# Fitting a nanobody to a Streptomyces peptidase inhibitor

Aromatic rings, branched hydrocarbons, exposed backbone and an acidic side chain all share one patch of this Streptomyces peptidase inhibitor. A binder has to cover the greasy parts while leaving the polar ones with a partner or access to water.

Target sequence: MNIRSNVRQRLALTAAAAAAAGGLALAPAAGAFAAPAPTQHGSVTLQRAPGNCPRGYLCVYPKPNYKGTPKKVAGNNRDLRRYGGAFSHPWSAFNNGTRCNVTVYERPNYRGGHAKLNRGTGWTYIGGNIMTIYSNKWC

Starting nanobody: QVQLVESGGGLVQVGGSLRLSCVVSGSDFDNQVVGWYRQAPGKRREMVADIFLSTYKKYAGSVKGRFTISRDNAKKTSYLQMNNVKPEDTGVYYCRLLTPPSYWGQGTQVTVSS

Folding the sequences together gives this model.
């Protein structure tokens, strides 16, 4: 996987596979763990969904820590470029899906570099410039 | 207690190679962007490379093709492999955890000599 390709080509997602994960230090404060894909650093703590991220949605935020007005999508989406905004410069993202992990892709049509975001978890600080989310696929 | 500790700096000849390491503790390292920045004498601190999830990497134009950022999440460590170094690569290299607020290491000196 080439660094420049990842930056330029955008990720999009539809289904299934962990995002990177979190070595959240987590013994008591979190809810029940979902069993994670092993590629995360051991365990994944389910997080409480942001209030503005409805069940069944992938929510992508223009600010860290799920702040600001998210772009929200349900289902598989082949081309998120038409929605603009946080998909071009994601700062945080949450998978509030009901069944499975979501894969985000750098390019439309499930192409380019990709990452899996586990159900009930999110990325609190992506930074806005290191990736794009131009398609998504659940499961 | 988030702590970042850089190591591996030193003297390197033009055209040579050097690998820097940054060990991070006290954070959710695997889910956070880790960056390398540098500051040459008399200049502002500038981005060198960022990495997210081992798969997304971004480089300053001046180091593309010569430097490689990587991470080992089991060791909570980021690496900056510096190849084909040039005099303009001289400076203090800092590891950064891109969180609000960001955390920085103390820096490690890299000196490129002819």
């Amino acid at each position: 996987m080439n660094i420049r390709s990842n930056v330029r080509q955008r990720l999009a997602l539809t289904a299934a596979a962990a995002a990177a994960a979190g070595g959240l230090a987590l013994a008591p404060a979190a809810g029940a763990f979902a069993a994670p894909a092993p590629t995360q650093h051991g365990s994944v703590t389910l997080q409480r969904a942001p209030g503005n991220c409805p069940r069944g949605y992938l929510c992508v935020y223009p600010k860290p820590n799920y702040k600001g007005t998210p772009k929200k999508v349900a289902g598989n989406n082949r081309d998120l470029r038409r929605y603009g905004g946080a998909f071009s410069h994601p700062w945080s993202a949450f998978n509030n899906g009901t069944r499975c992990n979501v894969t985000v892709y750098e390019r439309p049509n499930y192409r380019g570099g990709h990452a899996k975001l586990n159900r009930g978890t999110g990325w609190t600080y992506i930074g806005g410039n290191i990736m794009t989310i131009y398609s998504n696929k659940w499961c | 207690q988030v702590q970042l500790v850089e190591s591996g700096g030193g003297l390197v000849q033009v055209g040579g190679s050097l690998r820097l390491s940054c060990v991070v503790s006290g954070s959710d390292f695997d889910n956070q962007v880790v960056g390398w920045y540098r500051q040459a004498p008399g200049k502002r601190r500038e981005m060198v490379a960022d990495i997210f999830l081992s798969t997304y990497k971004k480089y300053a134009g001046s180091v593309k093709g010569r430097f490689t950022i990587s991470r080992d999440n089991a060791k909570k460590t980021s690496y900056l492999q510096m190849n084909n170094v040039k005099p303009e690569d001289t400076g203090v290299y800092y590891c950064r955890l891109l969180t609000p607020p960001s955390y920085w290491g103390q820096g490690t000196q890299v000196t490129v000599s002819s």

All structures and binding changes here come from computer prediction, not experiment. Numbering is sequential along each chain, not by an antibody scheme. Each round alters the parent, the best design so far.

Initially, the binder's CDR2 loop makes the broadest contact, setting F52, L53 and Y56 against a surface that includes target W123, H114, I130 and M131. CDR1's V33 meets target I126, while CDR3's L98 and P100 lean on target Y125.

## Round 1: D30G, I51L, Y59T and L98P

When these substitutions enter the parent, predicted binding holds steady. The binder docks differently, but proline at 98 still rests on target Y125, as leucine did. The other three positions have little or no contact before or after, which may explain the tolerance. The parent stays.

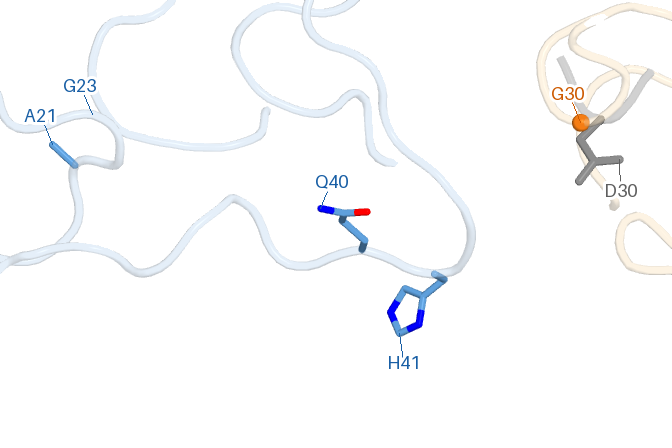
Binder D30G, with the old side chain gray, the new one orange, and target A21, G23, Q40 and H41 blue. Here and below, any dashes link polar atoms that lie close in one sampled model; the text follows the consensus of the predictions, so the two can differ.

## Round 2: D28E, N31P, D50T and F52L

This set weakens predicted binding and is dropped. The binder's F52 spanned target W123, I126, I130 and M131; in the new orientation, leucine reaches only I126 and M131. N31P also removes a faint touch on target W123 and Y125. Losing the broad ring is a plausible cause, though it is not isolated.

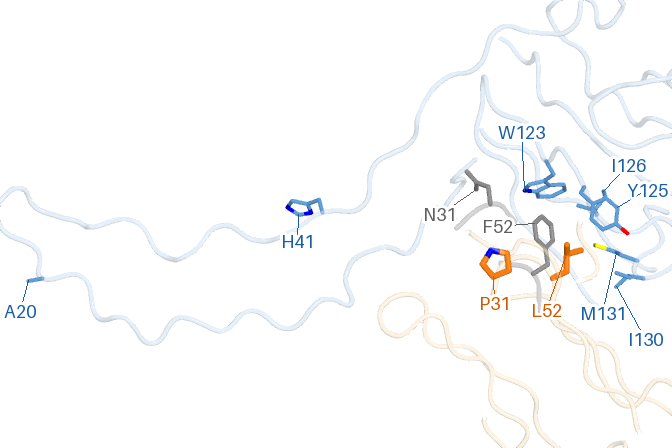
Binder F52L and N31P, with target W123, Y125, I126, I130 and M131.

## Round 3: Y56S and Y59E

Y56S and Y59E render the binder far less potent in the prediction, with no reliable docking. Binder Y59 had no stable contact, whereas Y56 lay against target E106, H114, I130 and M131. Serine is probably too small to cover that surface. Neither substitution is kept.

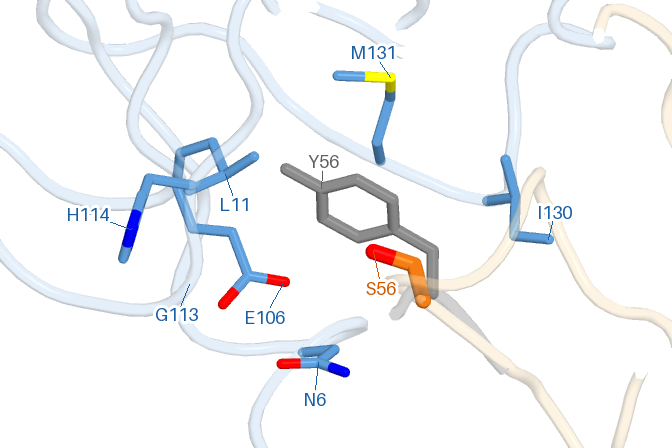
Binder Y56S overlaid on the parent's pose, with target E106, H114, I130 and M131.

## Round 4: L98R and T99S

With L98R and T99S, modelled binding is about unchanged. Arginine keeps leucine's contact with target Y125 and adds a hydrogen bond to it, while serine loses threonine's slight touch. The binder shifts, bringing its V33 onto Y125 and letting its Y56 hydrogen-bond to the target's H114 backbone. The extra contacts bring no clear gain, so the parent stands.

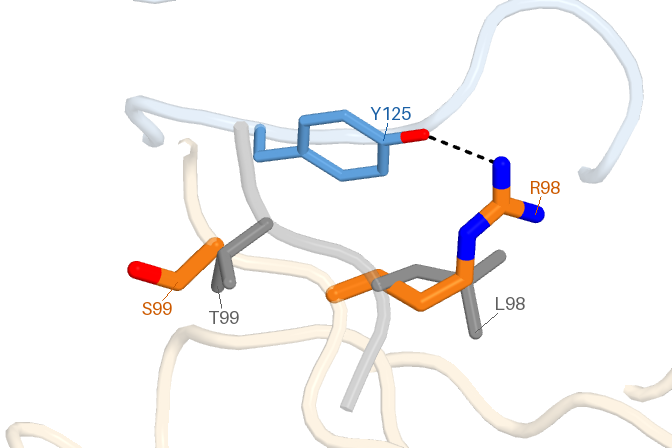
Binder L98R and T99S beside target Y125.

## Round 5: D28A, D30R, Y56F and T99L

These four strengthen predicted binding and together define the new parent. The binder reorients, and F56 keeps the tyrosine's partners while adding target G113 and A115. Without a hydroxyl to accommodate, the ring may settle more closely. The other three new residues make no lasting contact, although removing two negative charges could also matter.

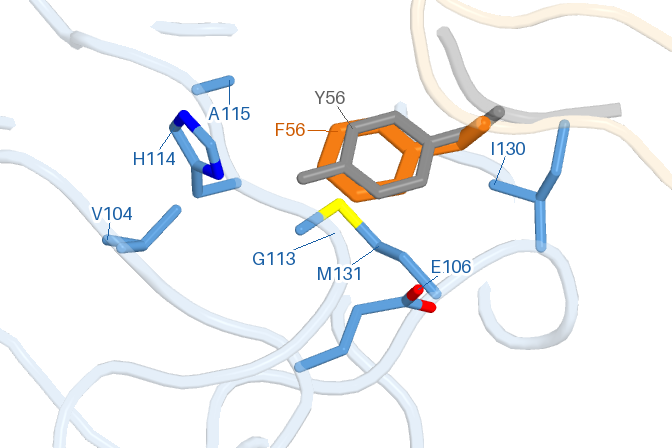
Binder Y56F, with target E106, G113, H114, A115, I130 and M131.

## Round 6: V33W, L53I and T55H

This trio makes the binder much less potent computationally and is discarded. Binder V33 sat on target Y125 and I126; tryptophan instead meets I130 and M131 and hydrogen-bonds to the I126 backbone. Binder I53 adds target A115 to its W123 contact, and position 55 moves from target G113 to H114. The bulkier residues may force a less favorable docking.

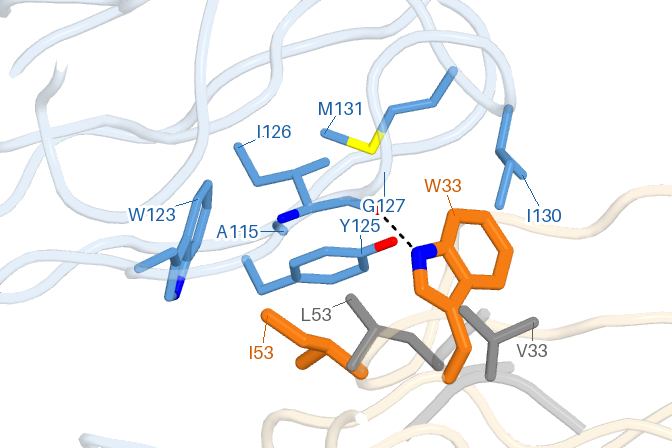
Binder V33W and L53I, with target A115, W123, Y125, I126, I130 and M131.

## Round 7: N31S, F56K, K58T and L98K

When these are introduced, predicted binding falls sharply and no dependable complex emerges. Lysines replace both the binder's ring against target I130 and M131 and its leucine on target Y125. Burying charge is costly, which offers one explanation, but binder N31, a neighbor of target W123, is replaced too. The parent is retained.

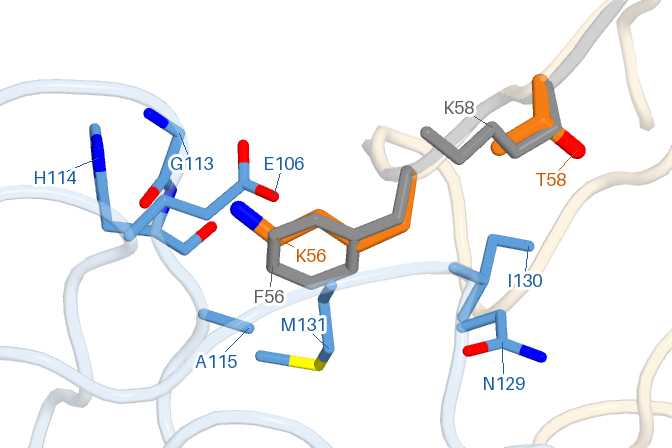
Binder F56K and K58T overlaid on the parent's pose, with target E106, H114, N129, I130 and M131.

## Round 8: N31Q, L53D, T55S and F56L

This combination leaves predicted binding roughly as it is. In a shifted pose, binder L56 keeps all the phenylalanine's partners except target I130. Binder D53 trades target W123 for A115, Q31 stays on W123, and S55 hydrogen-bonds to the target's H114 backbone. Position 56 apparently can manage with a nonaromatic hydrophobe, at least in this company. Nothing carries forward.

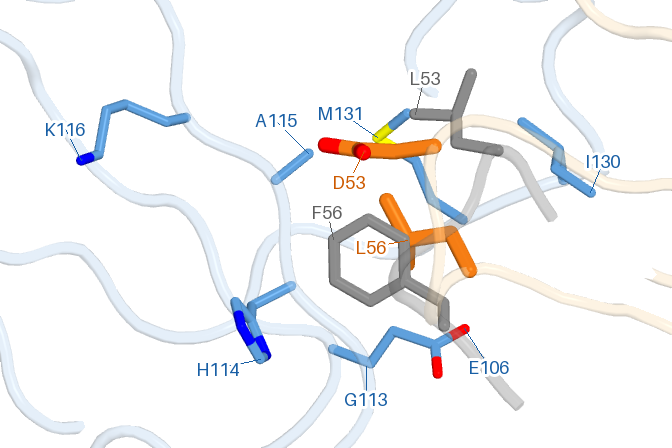
Binder F56L and L53D, with target G113, H114, A115, I130 and M131.

## Round 9: F52Y, F56Y and L98Q

These substitutions render the binder far weaker in the prediction, and the parent remains. Binder Y52 and Q98 keep their predecessors' partners. Y56 leaves target I130 and hydrogen-bonds to the backbone of target V104 and T132. The contacts alone do not explain the drop, though making three hydrophobic residues more polar may raise the cost of shedding water.

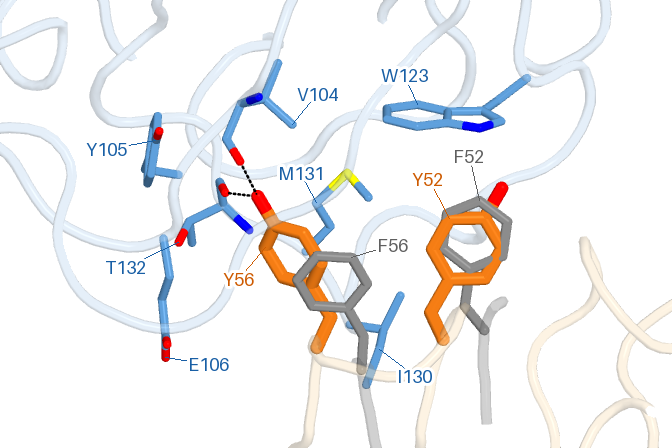
Binder F56Y and F52Y, with target V104, W123, I130, M131 and T132.

## Round 10: L53I and F56W

With L53I and F56W, computed binding declines, and the pair is set aside. The binder docks differently: tryptophan spreads onto target V104, Y105 and T132 but loses I130. Isoleucine only grazes target W123, where leucine had rested. The larger ring may gain its reach at the expense of neighboring fit.

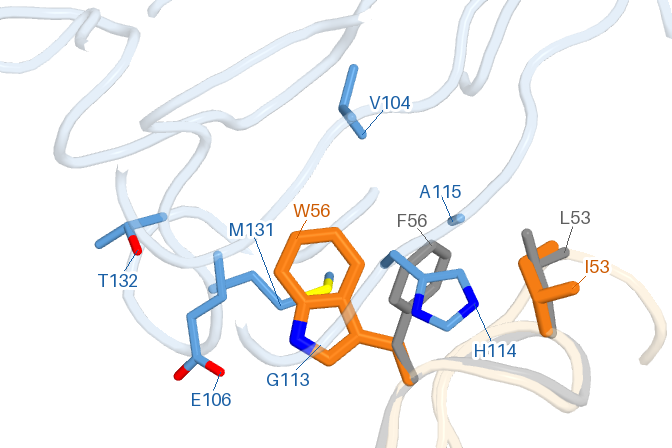
Binder F56W and L53I, with the parent overlaid on the new pose, beside target V104, A115, M131 and T132.

## Round 11: T55L and P100V

This pair strengthens modelled binding and becomes part of the parent. Binder L55 lies on target G113, as threonine did, and V100 adds target P64 to proline's contact with Y125 as the pose shifts. Glycine and proline offer shallow surfaces that hydrocarbon side chains can cover, so either substitution could contribute.

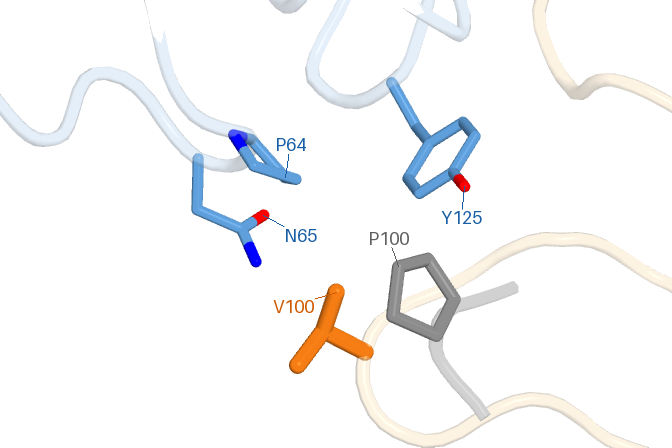
Binder P100V, with target P64, N65 and Y125.

## Round 12: F52Y, L98M and L99F

These three leave the binder far less potent by prediction, without a trustworthy pose, and are dropped. As in round 9, a hydroxyl is added to binder F52, amid target W123, I126, I130 and M131. That nonpolar setting may not suit it, although both CDR3 residues near target Y125 also change.

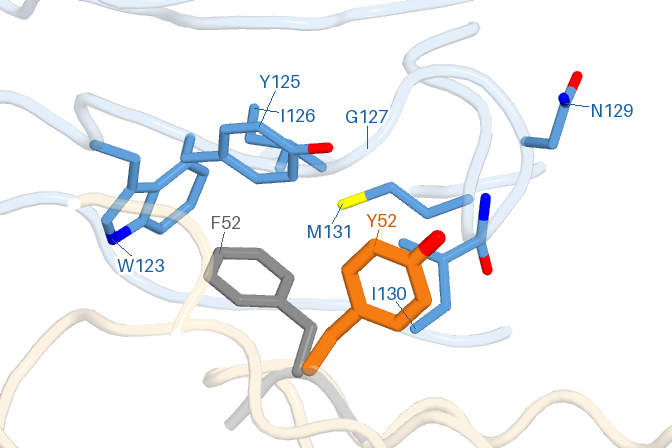
Binder F52Y overlaid on the parent's pose, with target W123, I126, I130 and M131.

## Round 13: K57E and L98V

When K57E and L98V are introduced, predicted binding drops steeply. The pose shifts, yet binder position 57 still grazes target I130 and position 98 still meets target Y125, so the contacts give no explanation. The charge reversal or valine's shorter reach might be responsible. The parent is unchanged.

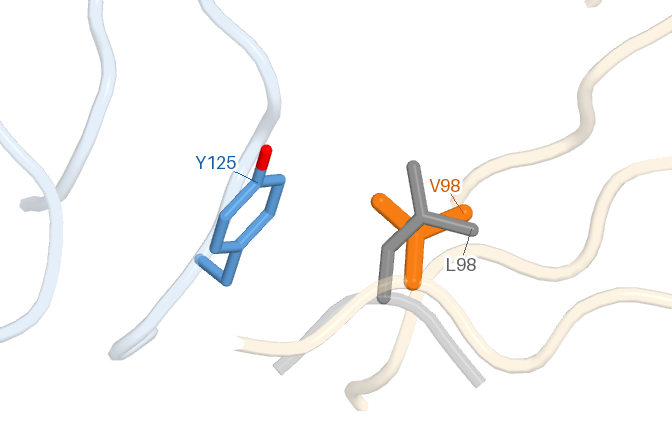
Binder L98V beside target Y125.

## Round 14: L99S and V100P

These two leave computed binding about level, and neither is adopted. Binder S99 brushes target Y125 as leucine did, while the restored proline keeps Y125 and gives up target P64. That contact seems dispensable, hinting that T55L mattered more in round 11.

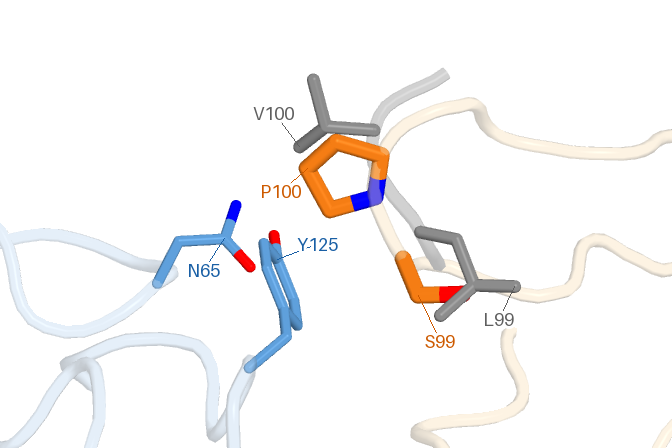
Binder V100P and L99S, with the parent overlaid on the new pose, beside target N65 and Y125.

## Round 15: F56R and L98Y

F56R and L98Y make the binder much less potent in the model, and no convincing docking remains. Arginine could in principle pair with target E106, but it displaces a ring that also covered target A115, I130 and M131. Tyrosine may separately crowd target Y125. Both are discarded.

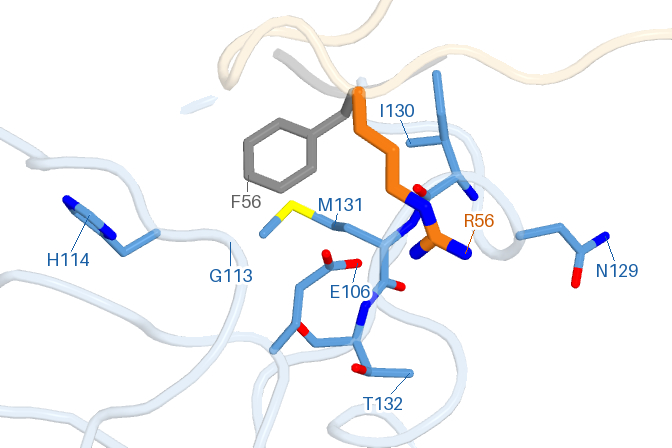
Binder F56R overlaid on the parent's pose, with target E106, H114, I130 and M131.

## Round 16: F52H, L98K and L99M

With this set, predicted binding falls heavily and the binder finds no reliable placement. Histidine is smaller and more polar than F52, probably a poor match for target W123 and its aliphatic neighbors. Lysine again replaces the leucine on target Y125, so the cause is uncertain. The parent stays.

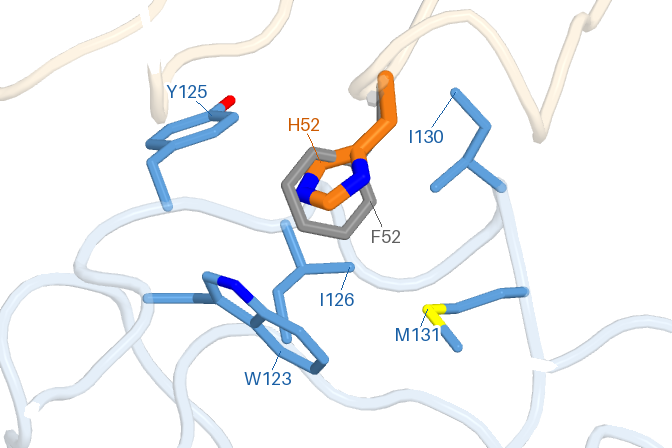
Binder F52H overlaid on the parent's pose, with target W123, I126, I130 and M131.

## Round 17: V33L, L98R and V100P

This trio strengthens predicted binding and is kept. Binder L33 holds target Y125 but releases I126, and R98 both leans on Y125 and hydrogen-bonds to it. Proline at 100 meets target N65 and T124, where valine met P64 and Y125, and binder Q32 gains a hydrogen bond to T124. L98R and V100P each appeared earlier without a clear gain, so the benefit may depend on V33L or on the combination.

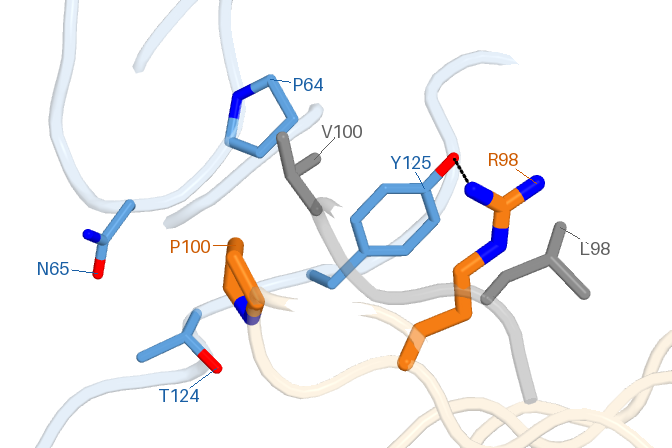
Binder V100P and L98R, with target P64, N65, T124 and Y125.

## The overall best design

The round 17 design carries D28A, D30R, V33L, T55L, Y56F, L98R and T99L. Its interface is confidently modelled, and it is predicted to bind far better than the starting nanobody.

Final sequence: QVQLVESGGGLVQVGGSLRLSCVVSGSAFRNQLVGWYRQAPGKRREMVADIFLSLFKKYAGSVKGRFTISRDNAKKTSYLQMNNVKPEDTGVYYCRLRLPPSYWGQGTQVTVSS

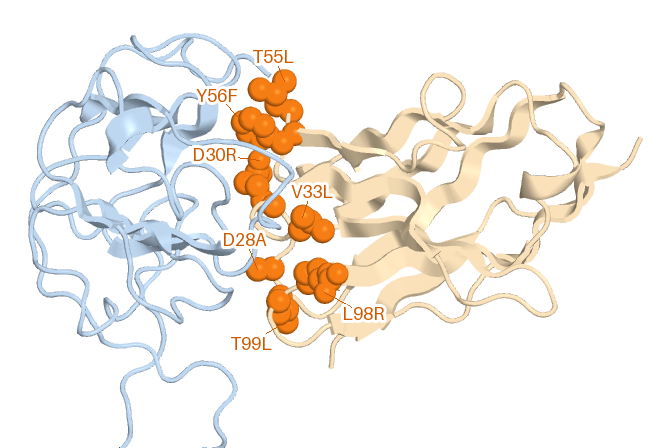
The final complex, with the target pale blue, the binder pale orange, and side chains that differ from the start as orange spheres.

## What this target wants

The predictions favor a hydrophobic CDR2. Keep phenylalanine at binder position 52, against target W123, I126, I130 and M131: every variant replacing it scores worse, though always alongside other substitutions. Position 56 favors phenylalanine over the H114 and M131 surface, with leucine tolerated in one combination. Leucines at 53 and 55 cover target W123 and G113.

Around target Y125 and T124, the predictions favor packing combined with hydrogen bonds. Binder L33 and R98 flank Y125, while Q32 and the backbone of L99 bond to T124, with P100 resting alongside. Position 98 is selective: leucine, proline and arginine appear in designs that hold or improve, while lysine, glutamine, methionine, valine and tyrosine appear only in much poorer ones.

The computed results argue against polar replacements at 52, tiny or positively charged residues at 56, and probably tryptophan at 33 or 56. Extra hydrogen bonds alone do not ensure a gain, and the favored design adds them with its hydrophobic core intact.